Designing a minibinder against an Acinetobacter immunity protein

The target is an immunity protein 35 domain-containing protein from Acinetobacter.

Target sequence: MNFIQAKEIALKELTEISNYLGEKCIFFKTYEVKDKGWVFSYNTEEYLLKQNYSHALAGNHPMFVTLDGKLKYINLEEYDKLFENTWTKVIVE

Starting binder: MTKEEKYKVIKELLMKMIFSGNKEGRELIEETENANSFDELREVVIENLPKFNPDTKELLELFLEAVDQYEREMKERQ

In silico complex, binder last:
């Protein structure tokens, strides 16, 4: 599985979140974690692009897409373990 | 606006920001609901910071700075 395929999976889930919240969310930080998958962080477009803090989400967990195409939300402990002793690359789009 | 009314608005802003779809967010919401002063609200946020990823920590720290600035301005007017 490559990044484009992983992003398509994450975007499908992000659309469901946006529909549930009633406002558009976008990704803002994405990491490739060598030999494990990709981490996608998201927040509302209002917050990220317009700096409207009243729309900011706090405490939402990042999405993690594995190399075999499974998506899960990862808490802080899982997040820290993914980056521990593992090469990571920031993906800028 | 009175101090109590401003506290309520600020507390409601924090409550709106907290994502309730996971355990850590629900715990923060419950503790925030039970806070009855700016000091208690600050303490709740600070105690919960270690539970969240860096992006949430940064956002909550900005919230704390905004509360601190507001309180300084109110004390200067007394």
């Amino acid at each position: 599985m490559n990044f484009i395929q992983a992003k398509e999976i994450a975007l499908k889930e992000l659309t469901e979140i946006s529909n549930y919240l009633g406002e558009k969310c976008i990704f803002f930080k994405t990491y490739e974690v060598k030999d494990k998958g990709w981490v996608f962080s998201y927040n509302t477009e209002e917050y990220l692009l317009k700096q409207n803090y009243s729309h900011a989400l706090a405490g939402n967990h990042p999405m993690f897409v594995t190399l075999d195409g499974k998506l899960k939300y990862i808490n802080l402990e899982e997040y820290d373990k993914l980056f521990e002793n593992t090469w990571t690359k920031v993906i800028v789009e | 606006m009175t101090k109590e009314e401003k506290y309520k608005v600020i507390k409601e802003l924090l409550m709106k920001m907290i994502f309730s779809g996971n355990k850590e967010g629900r715990e923060l919401i419950e503790e925030t609901e039970n806070a009855n002063s700016f000091d208690e609200l600050r303490e709740v946020v600070i105690e919960n910071l270690p539970k969240f990823n860096p992006d949430t920590k940064e956002l909550l720290e900005l919230f704390l700075e905004a509360v601190d600035q507001y309180e300084r301005e109110m004390k200067e007017r007394q």

All structures and binding effects described here were computed, and none was measured.

The first variant was Ile18→Ala, at a binder loop residue that only grazed the target's Ala58. Here is what the replacement did in the prediction: it lowered affinity sharply, leaving no reliable bound arrangement. So slight a contact does not explain the loss, but the isoleucine may have braced its own loop. The starting binder remained the working design.

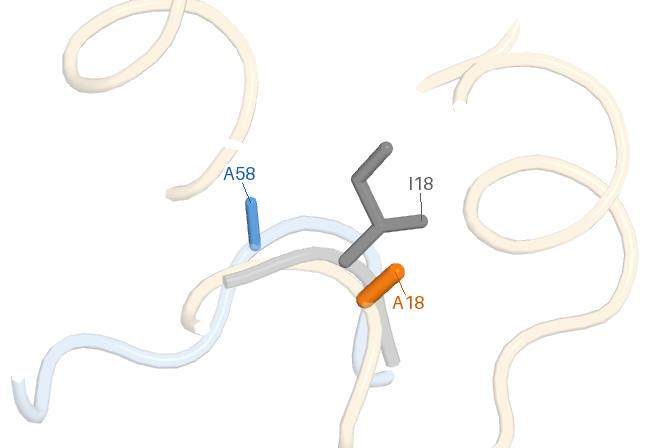
Ile18→Ala laid onto the earlier pose near Ala58, with the old side chain gray, the new one orange and the target's residues blue. Throughout, dashed lines are the polar contacts of just the one model drawn; the text counts only contacts that most of the models share.

Leu62→Lys changed a residue in the binder's fourth helix that brushed the target's Tyr53. It seemed to enhance predicted affinity, and the variant became the working design. Lys62 rested against Tyr53, as the binder's Leu59 now did too. Lysine's long hydrocarbon stem can lie along an aromatic ring while its charge stays in water, which probably suited this spot.

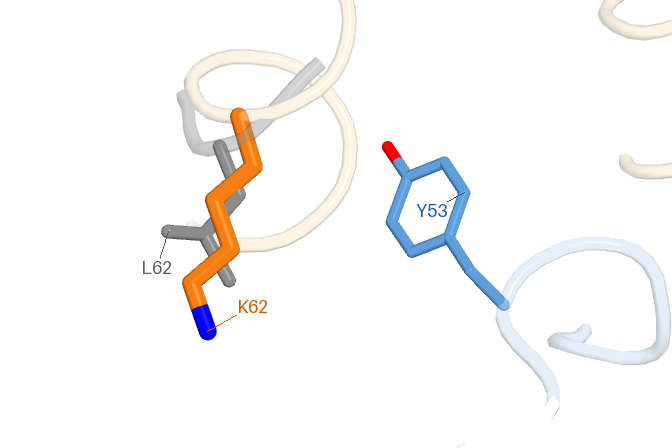
Leu62→Lys beside the target's Tyr53.

Asp55→Leu/Thr56→Leu/Leu60→Trp altered the same helix. Asp55 had lain against the target's Phe28 and formed a salt bridge with Lys29, Thr56 had covered Ala58 and Gly59 and hydrogen-bonded to the latter's backbone, and Leu60 had skimmed Ala58. Should these replacements be made, the prediction ran, recognition would deteriorate severely. No credible complex emerged. Lost polar bonds and added bulk were both plausible causes.

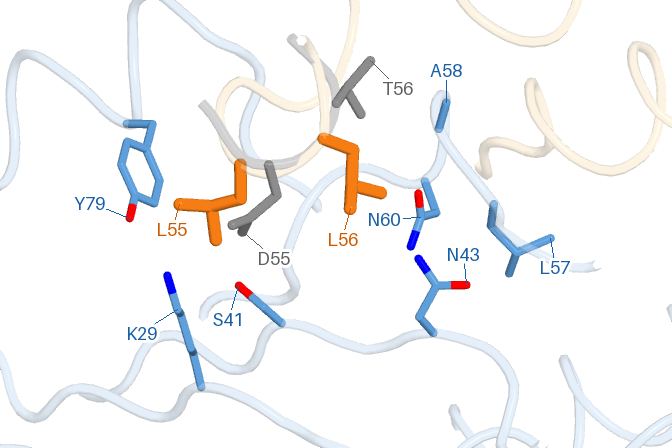
Asp55→Leu and Thr56→Leu with target residues including Lys29, Ala58 and Asn60.

In Phe19→Tyr/Asn22→Phe/Lys62→Ile, the outgoing Phe19 had touched the target's Leu21 and Asn60 and shared a backbone hydrogen bond with Ala58. Asn22 had bonded to the Gly59 backbone and leaned on His61, while Lys62 had met Tyr53. In this binder, the combination greatly reduced predicted binding, and the docking became uncertain. Phenylalanine cannot supply asparagine's side-chain hydrogen bond, though any of the replacements could have been responsible.

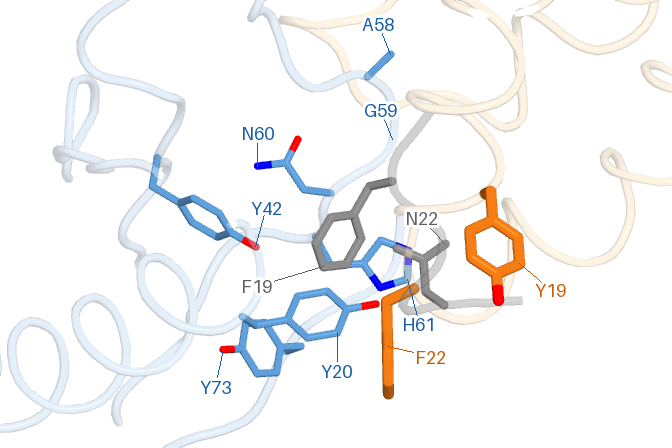
Phe19→Tyr and Asn22→Phe laid onto the earlier pose near the target's Ala58, Gly59, Asn60 and His61.

Ser20→Thr added a methyl group to a binder loop residue that hydrogen-bonded to the target's Tyr20. Its computed effect was to keep affinity about the same, and the working design retained serine. Thr20 found no lasting partner, and the binder's Leu59 lost touch with the target's Tyr53, suggesting that neither interaction was essential.

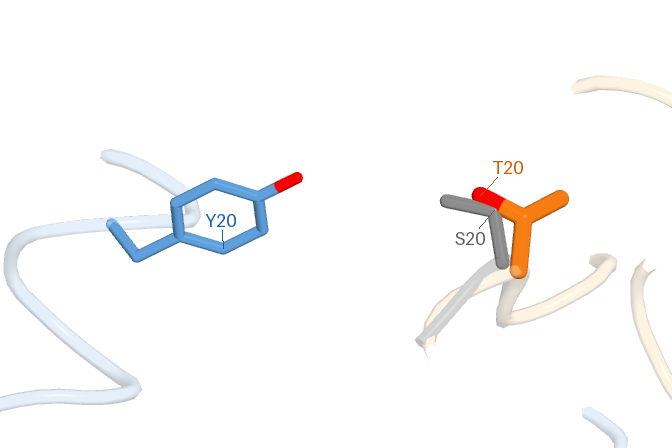
Ser20→Thr beside the target's Tyr20.

Asp55→Asn/Leu59→Phe/Leu60→Ala replaced the binder's salt-bridge partner for Lys29 and its light touch on Ala58. It also changed Leu59, which sat against the target's Tyr47, Tyr53 and Ala56, with a backbone hydrogen bond to Tyr53. The set seemed to diminish predicted affinity drastically, with no dependable placement on the target. The missing charge, a crowding ring or weaker support from alanine could each have contributed.

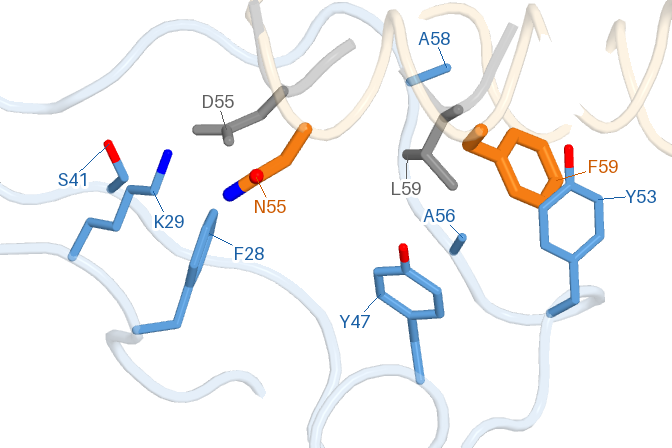
Asp55→Asn and Leu59→Phe laid onto the earlier pose near the target's Phe28, Lys29, Tyr47 and Tyr53.

Asp55→Gln/Leu59→Tyr/Lys62→Ile again replaced the binder residues facing the target's Lys29, Tyr47 and Tyr53. With these changes, recognition was expected to deteriorate greatly, and the binder found no convincing seat. Like the previous variant, it combined a neutral residue at 55 with an aromatic one at 59, so those effects could not be separated.

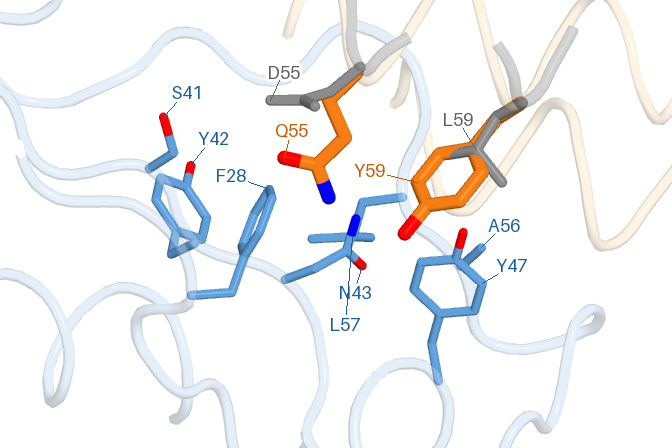
Asp55→Gln and Leu59→Tyr laid onto the earlier pose near the target's Phe28, Tyr47 and Ala56.

Leu60→Tyr was then tried alone, at the binder position that just reached the target's Ala58. It reduced modelled binding heavily and left the complex ill defined. Since the variants carrying tryptophan or alanine here had also fared badly, leucine may have been the size needed to seat the helix against the rest of the binder.

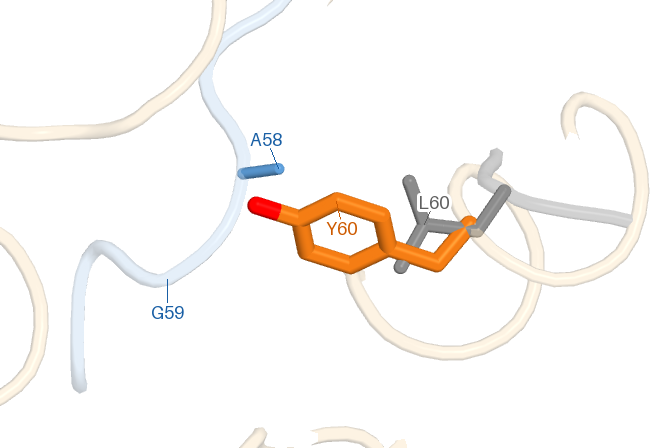
Leu60→Tyr near the target's Ala58 and Gly59.

Glu24→Asn shortened and neutralized a residue in the binder's second helix that hydrogen-bonded to the target's His61. What it did to predicted affinity was to lower it steeply, and no trustworthy interface remained. Holding the histidine probably depended on glutamate's reach, its charge or both.

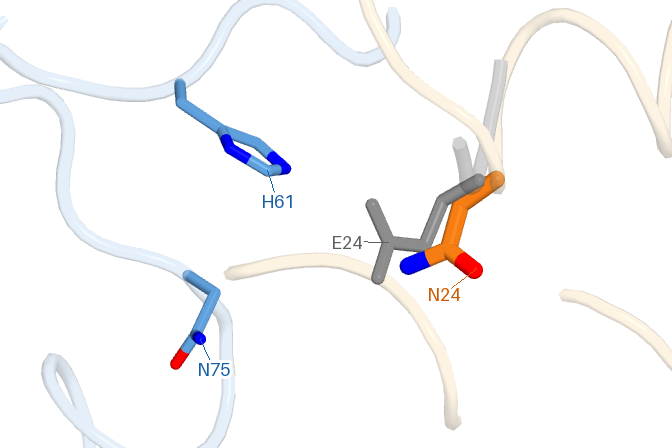
Glu24→Asn near the target's His61 and Asn75.

Phe52→Leu replaced a ring in a binder loop that lay over the target's Gly59. This seemed to diminish computed affinity greatly, leaving the binder's position unresolved. Glycine exposes the backbone, and a broad, flat ring likely covered it better than a branched leucine could.

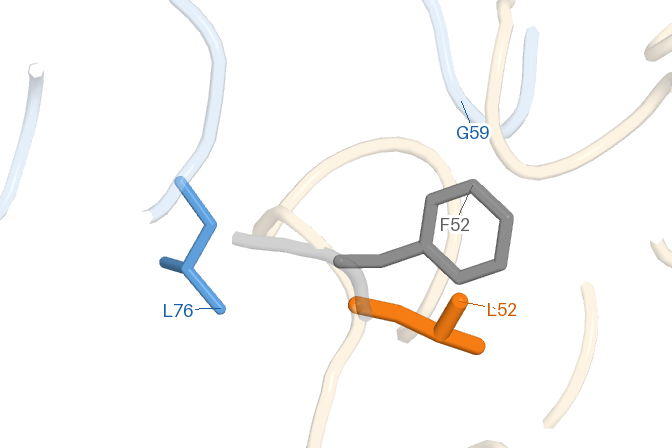
Phe52→Leu laid onto the earlier pose near the target's Gly59 and Leu76.

Leu59→Met changed only the binder leucine nestled among the target's Tyr47, Tyr53 and Ala56. Should it be made, recognition was predicted to fall off badly, and no clear binding mode was found. Methionine is hydrophobic too, so this result, alongside the phenylalanine and tyrosine variants, suggested a pocket that preferred leucine's compact, branched shape.

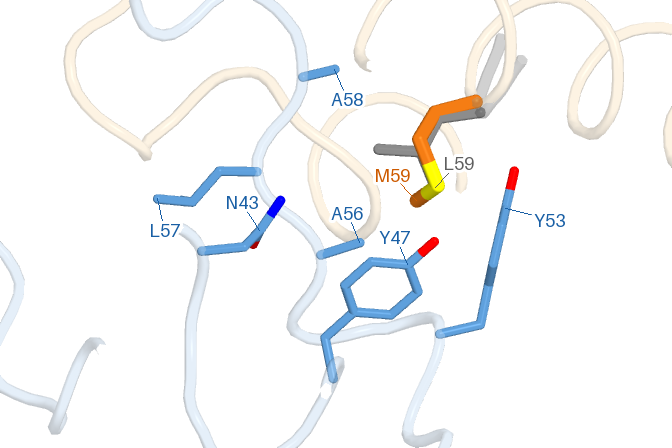
Leu59→Met laid onto the earlier pose near the target's Tyr47, Tyr53 and Ala56.

Asn53→Leu altered a binder loop residue in marginal contact with the target's Asn60, Pro62 and Leu76. In this binder, it boosted predicted binding, and it joined Lys62 in the working design. Leu53 settled against the target's Pro62, Leu76 and Tyr79, a largely nonpolar patch that a hydrocarbon side chain presumably buried more favorably than an amide.

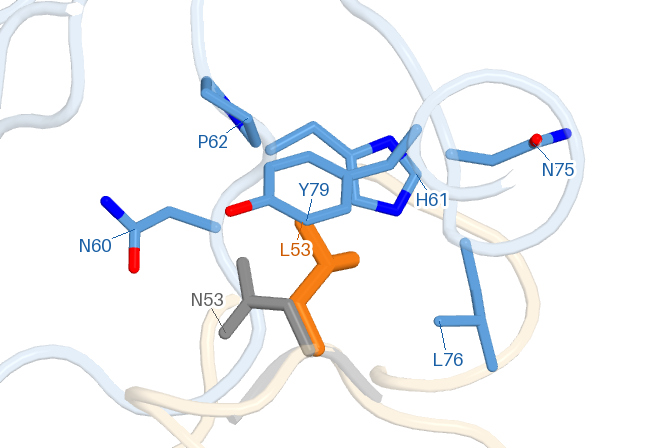
Asn53→Leu among the target's Pro62, Leu76 and Tyr79.

Phe19→Arg/Ser20→Thr/Thr56→Ser came next. Phe19 had bonded through its backbone to the target's Ala58 and lain against Gly59 and Asn60, Ser20 by now had no regular partner, and Thr56 had held Ala58 and Gly59. The computed effect was a large drop in affinity, without a well-defined complex. As Thr20 had been tolerated earlier, suspicion fell on the loss of the ring at 19 or the methyl group at 56.

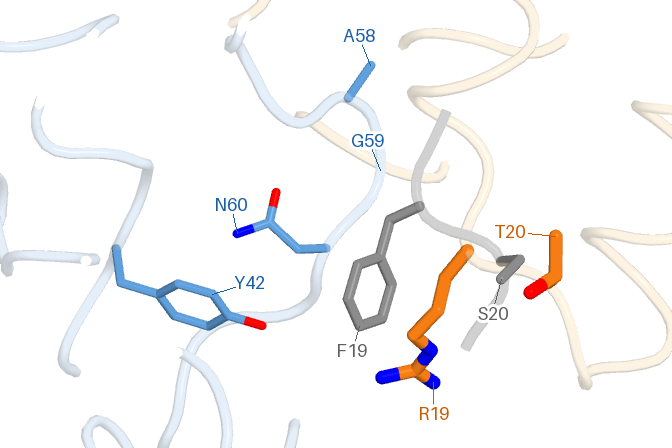
Phe19→Arg and Ser20→Thr laid onto the earlier pose near the target's Ala58, Gly59 and Asn60.

In Ser20→Thr/Asn22→Ser/Ala66→Ile, only the outgoing Asn22 had consistently met the target, hydrogen-bonding to His61 and the Gly59 backbone. The combination seemed to enhance predicted affinity, and all three replacements entered the working design. Ser22 kept the bond to Gly59 and still touched His61, while Thr20 and Ile66 made no persistent contact. The binder's Glu24 and Leu53 now nestled against His61, and its Lys16 against the target's Ser54. The smaller serine may have allowed a closer fit, or Ile66 may have firmed up the fold, but neither was tested alone.

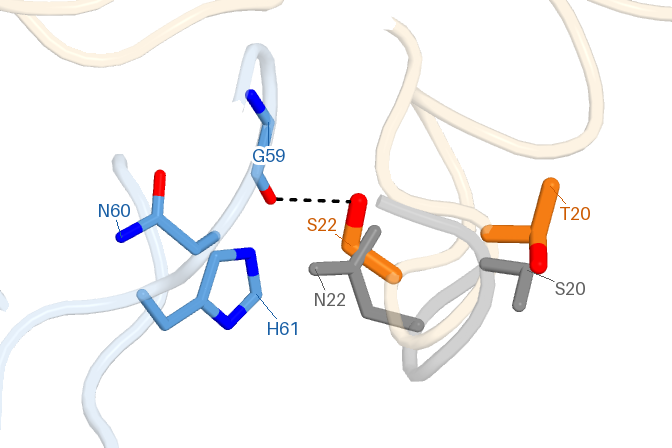
Ser20→Thr and Asn22→Ser near the target's Gly59, Asn60 and His61.

Leu13→Ile reshaped a residue in the binder's first helix that rested on the target's Ser54. With this replacement, recognition was expected to continue essentially unaltered, and the working design kept leucine. Ile13 made the same contact, so the exact branching apparently mattered little here.

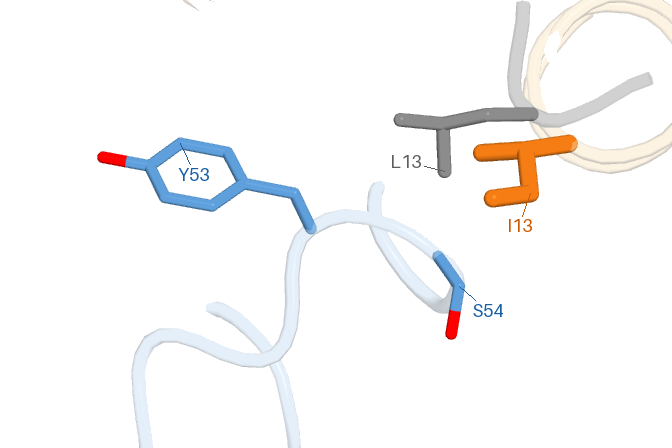
Leu13→Ile near the target's Tyr53 and Ser54.

Phe19→Arg, now on its own, replaced the binder residue lying along the target's Ala58, Gly59 and Asn60. It reduced predicted binding and was set aside. Arg19 formed a salt bridge with the target's Glu23, bonded to the His55 backbone and touched Leu57. The binder's Lys16, Met17 and Thr20 also gained interactions with the target's Ser54, Ala58 and Asn60, respectively. Yet position 19 gave up its backbone bond to Ala58 and its cover of Gly59 and Asn60, which evidently counted for more.

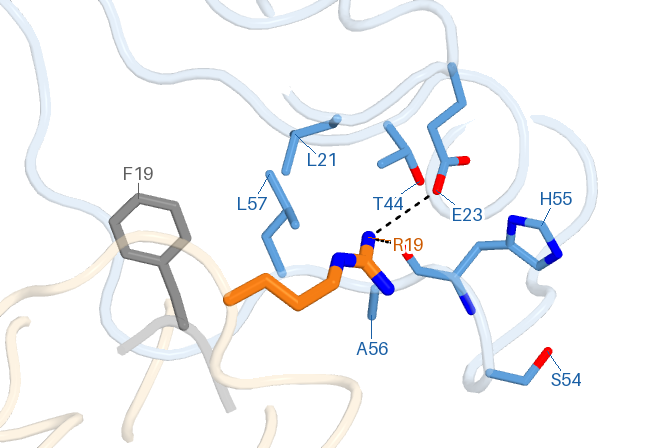
Phe19→Arg with target residues including Glu23, His55 and Leu57.

The best design overall carried Ser20→Thr/Asn22→Ser/Asn53→Leu/Leu62→Lys/Ala66→Ile. It was predicted to bind far better than the starting binder, with a confidently modelled interface.

Final binder: MTKEEKYKVIKELLMKMIFTGSKEGRELIEETENANSFDELREVVIENLPKFLPDTKELLEKFLEIVDQYEREMKERQ

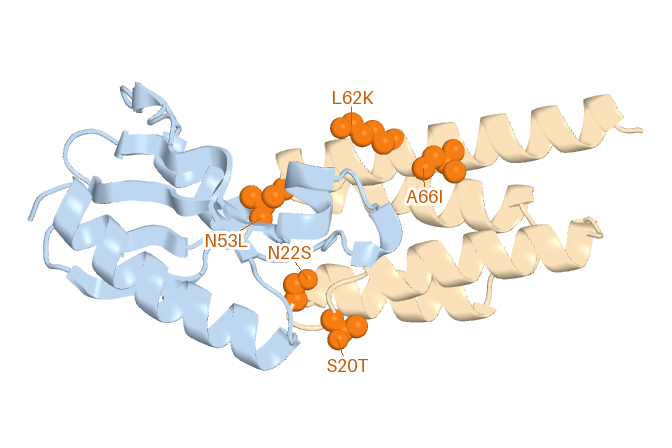
The final complex, with the target pale blue, the binder pale orange and the side chains that differ from the start as orange spheres.

The predictions favor a binder that grips the target's loop from Ala58 to His61. That means backbone hydrogen bonds from binder Met17 and Phe19 to Ala58, small polar residues at 22 and 56 bonding to Gly59, phenylalanines at 19 and 52 covering the loop, and glutamate at 24 reaching His61. On the flanks, they favor leucine at 53 against the target's Pro62, Leu76 and Tyr79, leucine at 59 between Tyr47 and Tyr53, and lysine at 62 along Tyr53. Asp55, paired with the target's Lys29, seems worth keeping, though it was never changed alone.

Binder positions 13 and 20 appear to tolerate conservative replacements. The predictions argue against trimming Ile18 or enlarging Leu60, however little these touch the target, against shortening Glu24 or swapping Leu59 even for methionine, and against giving up the rings at 19 and 52, even where a new salt bridge is on offer.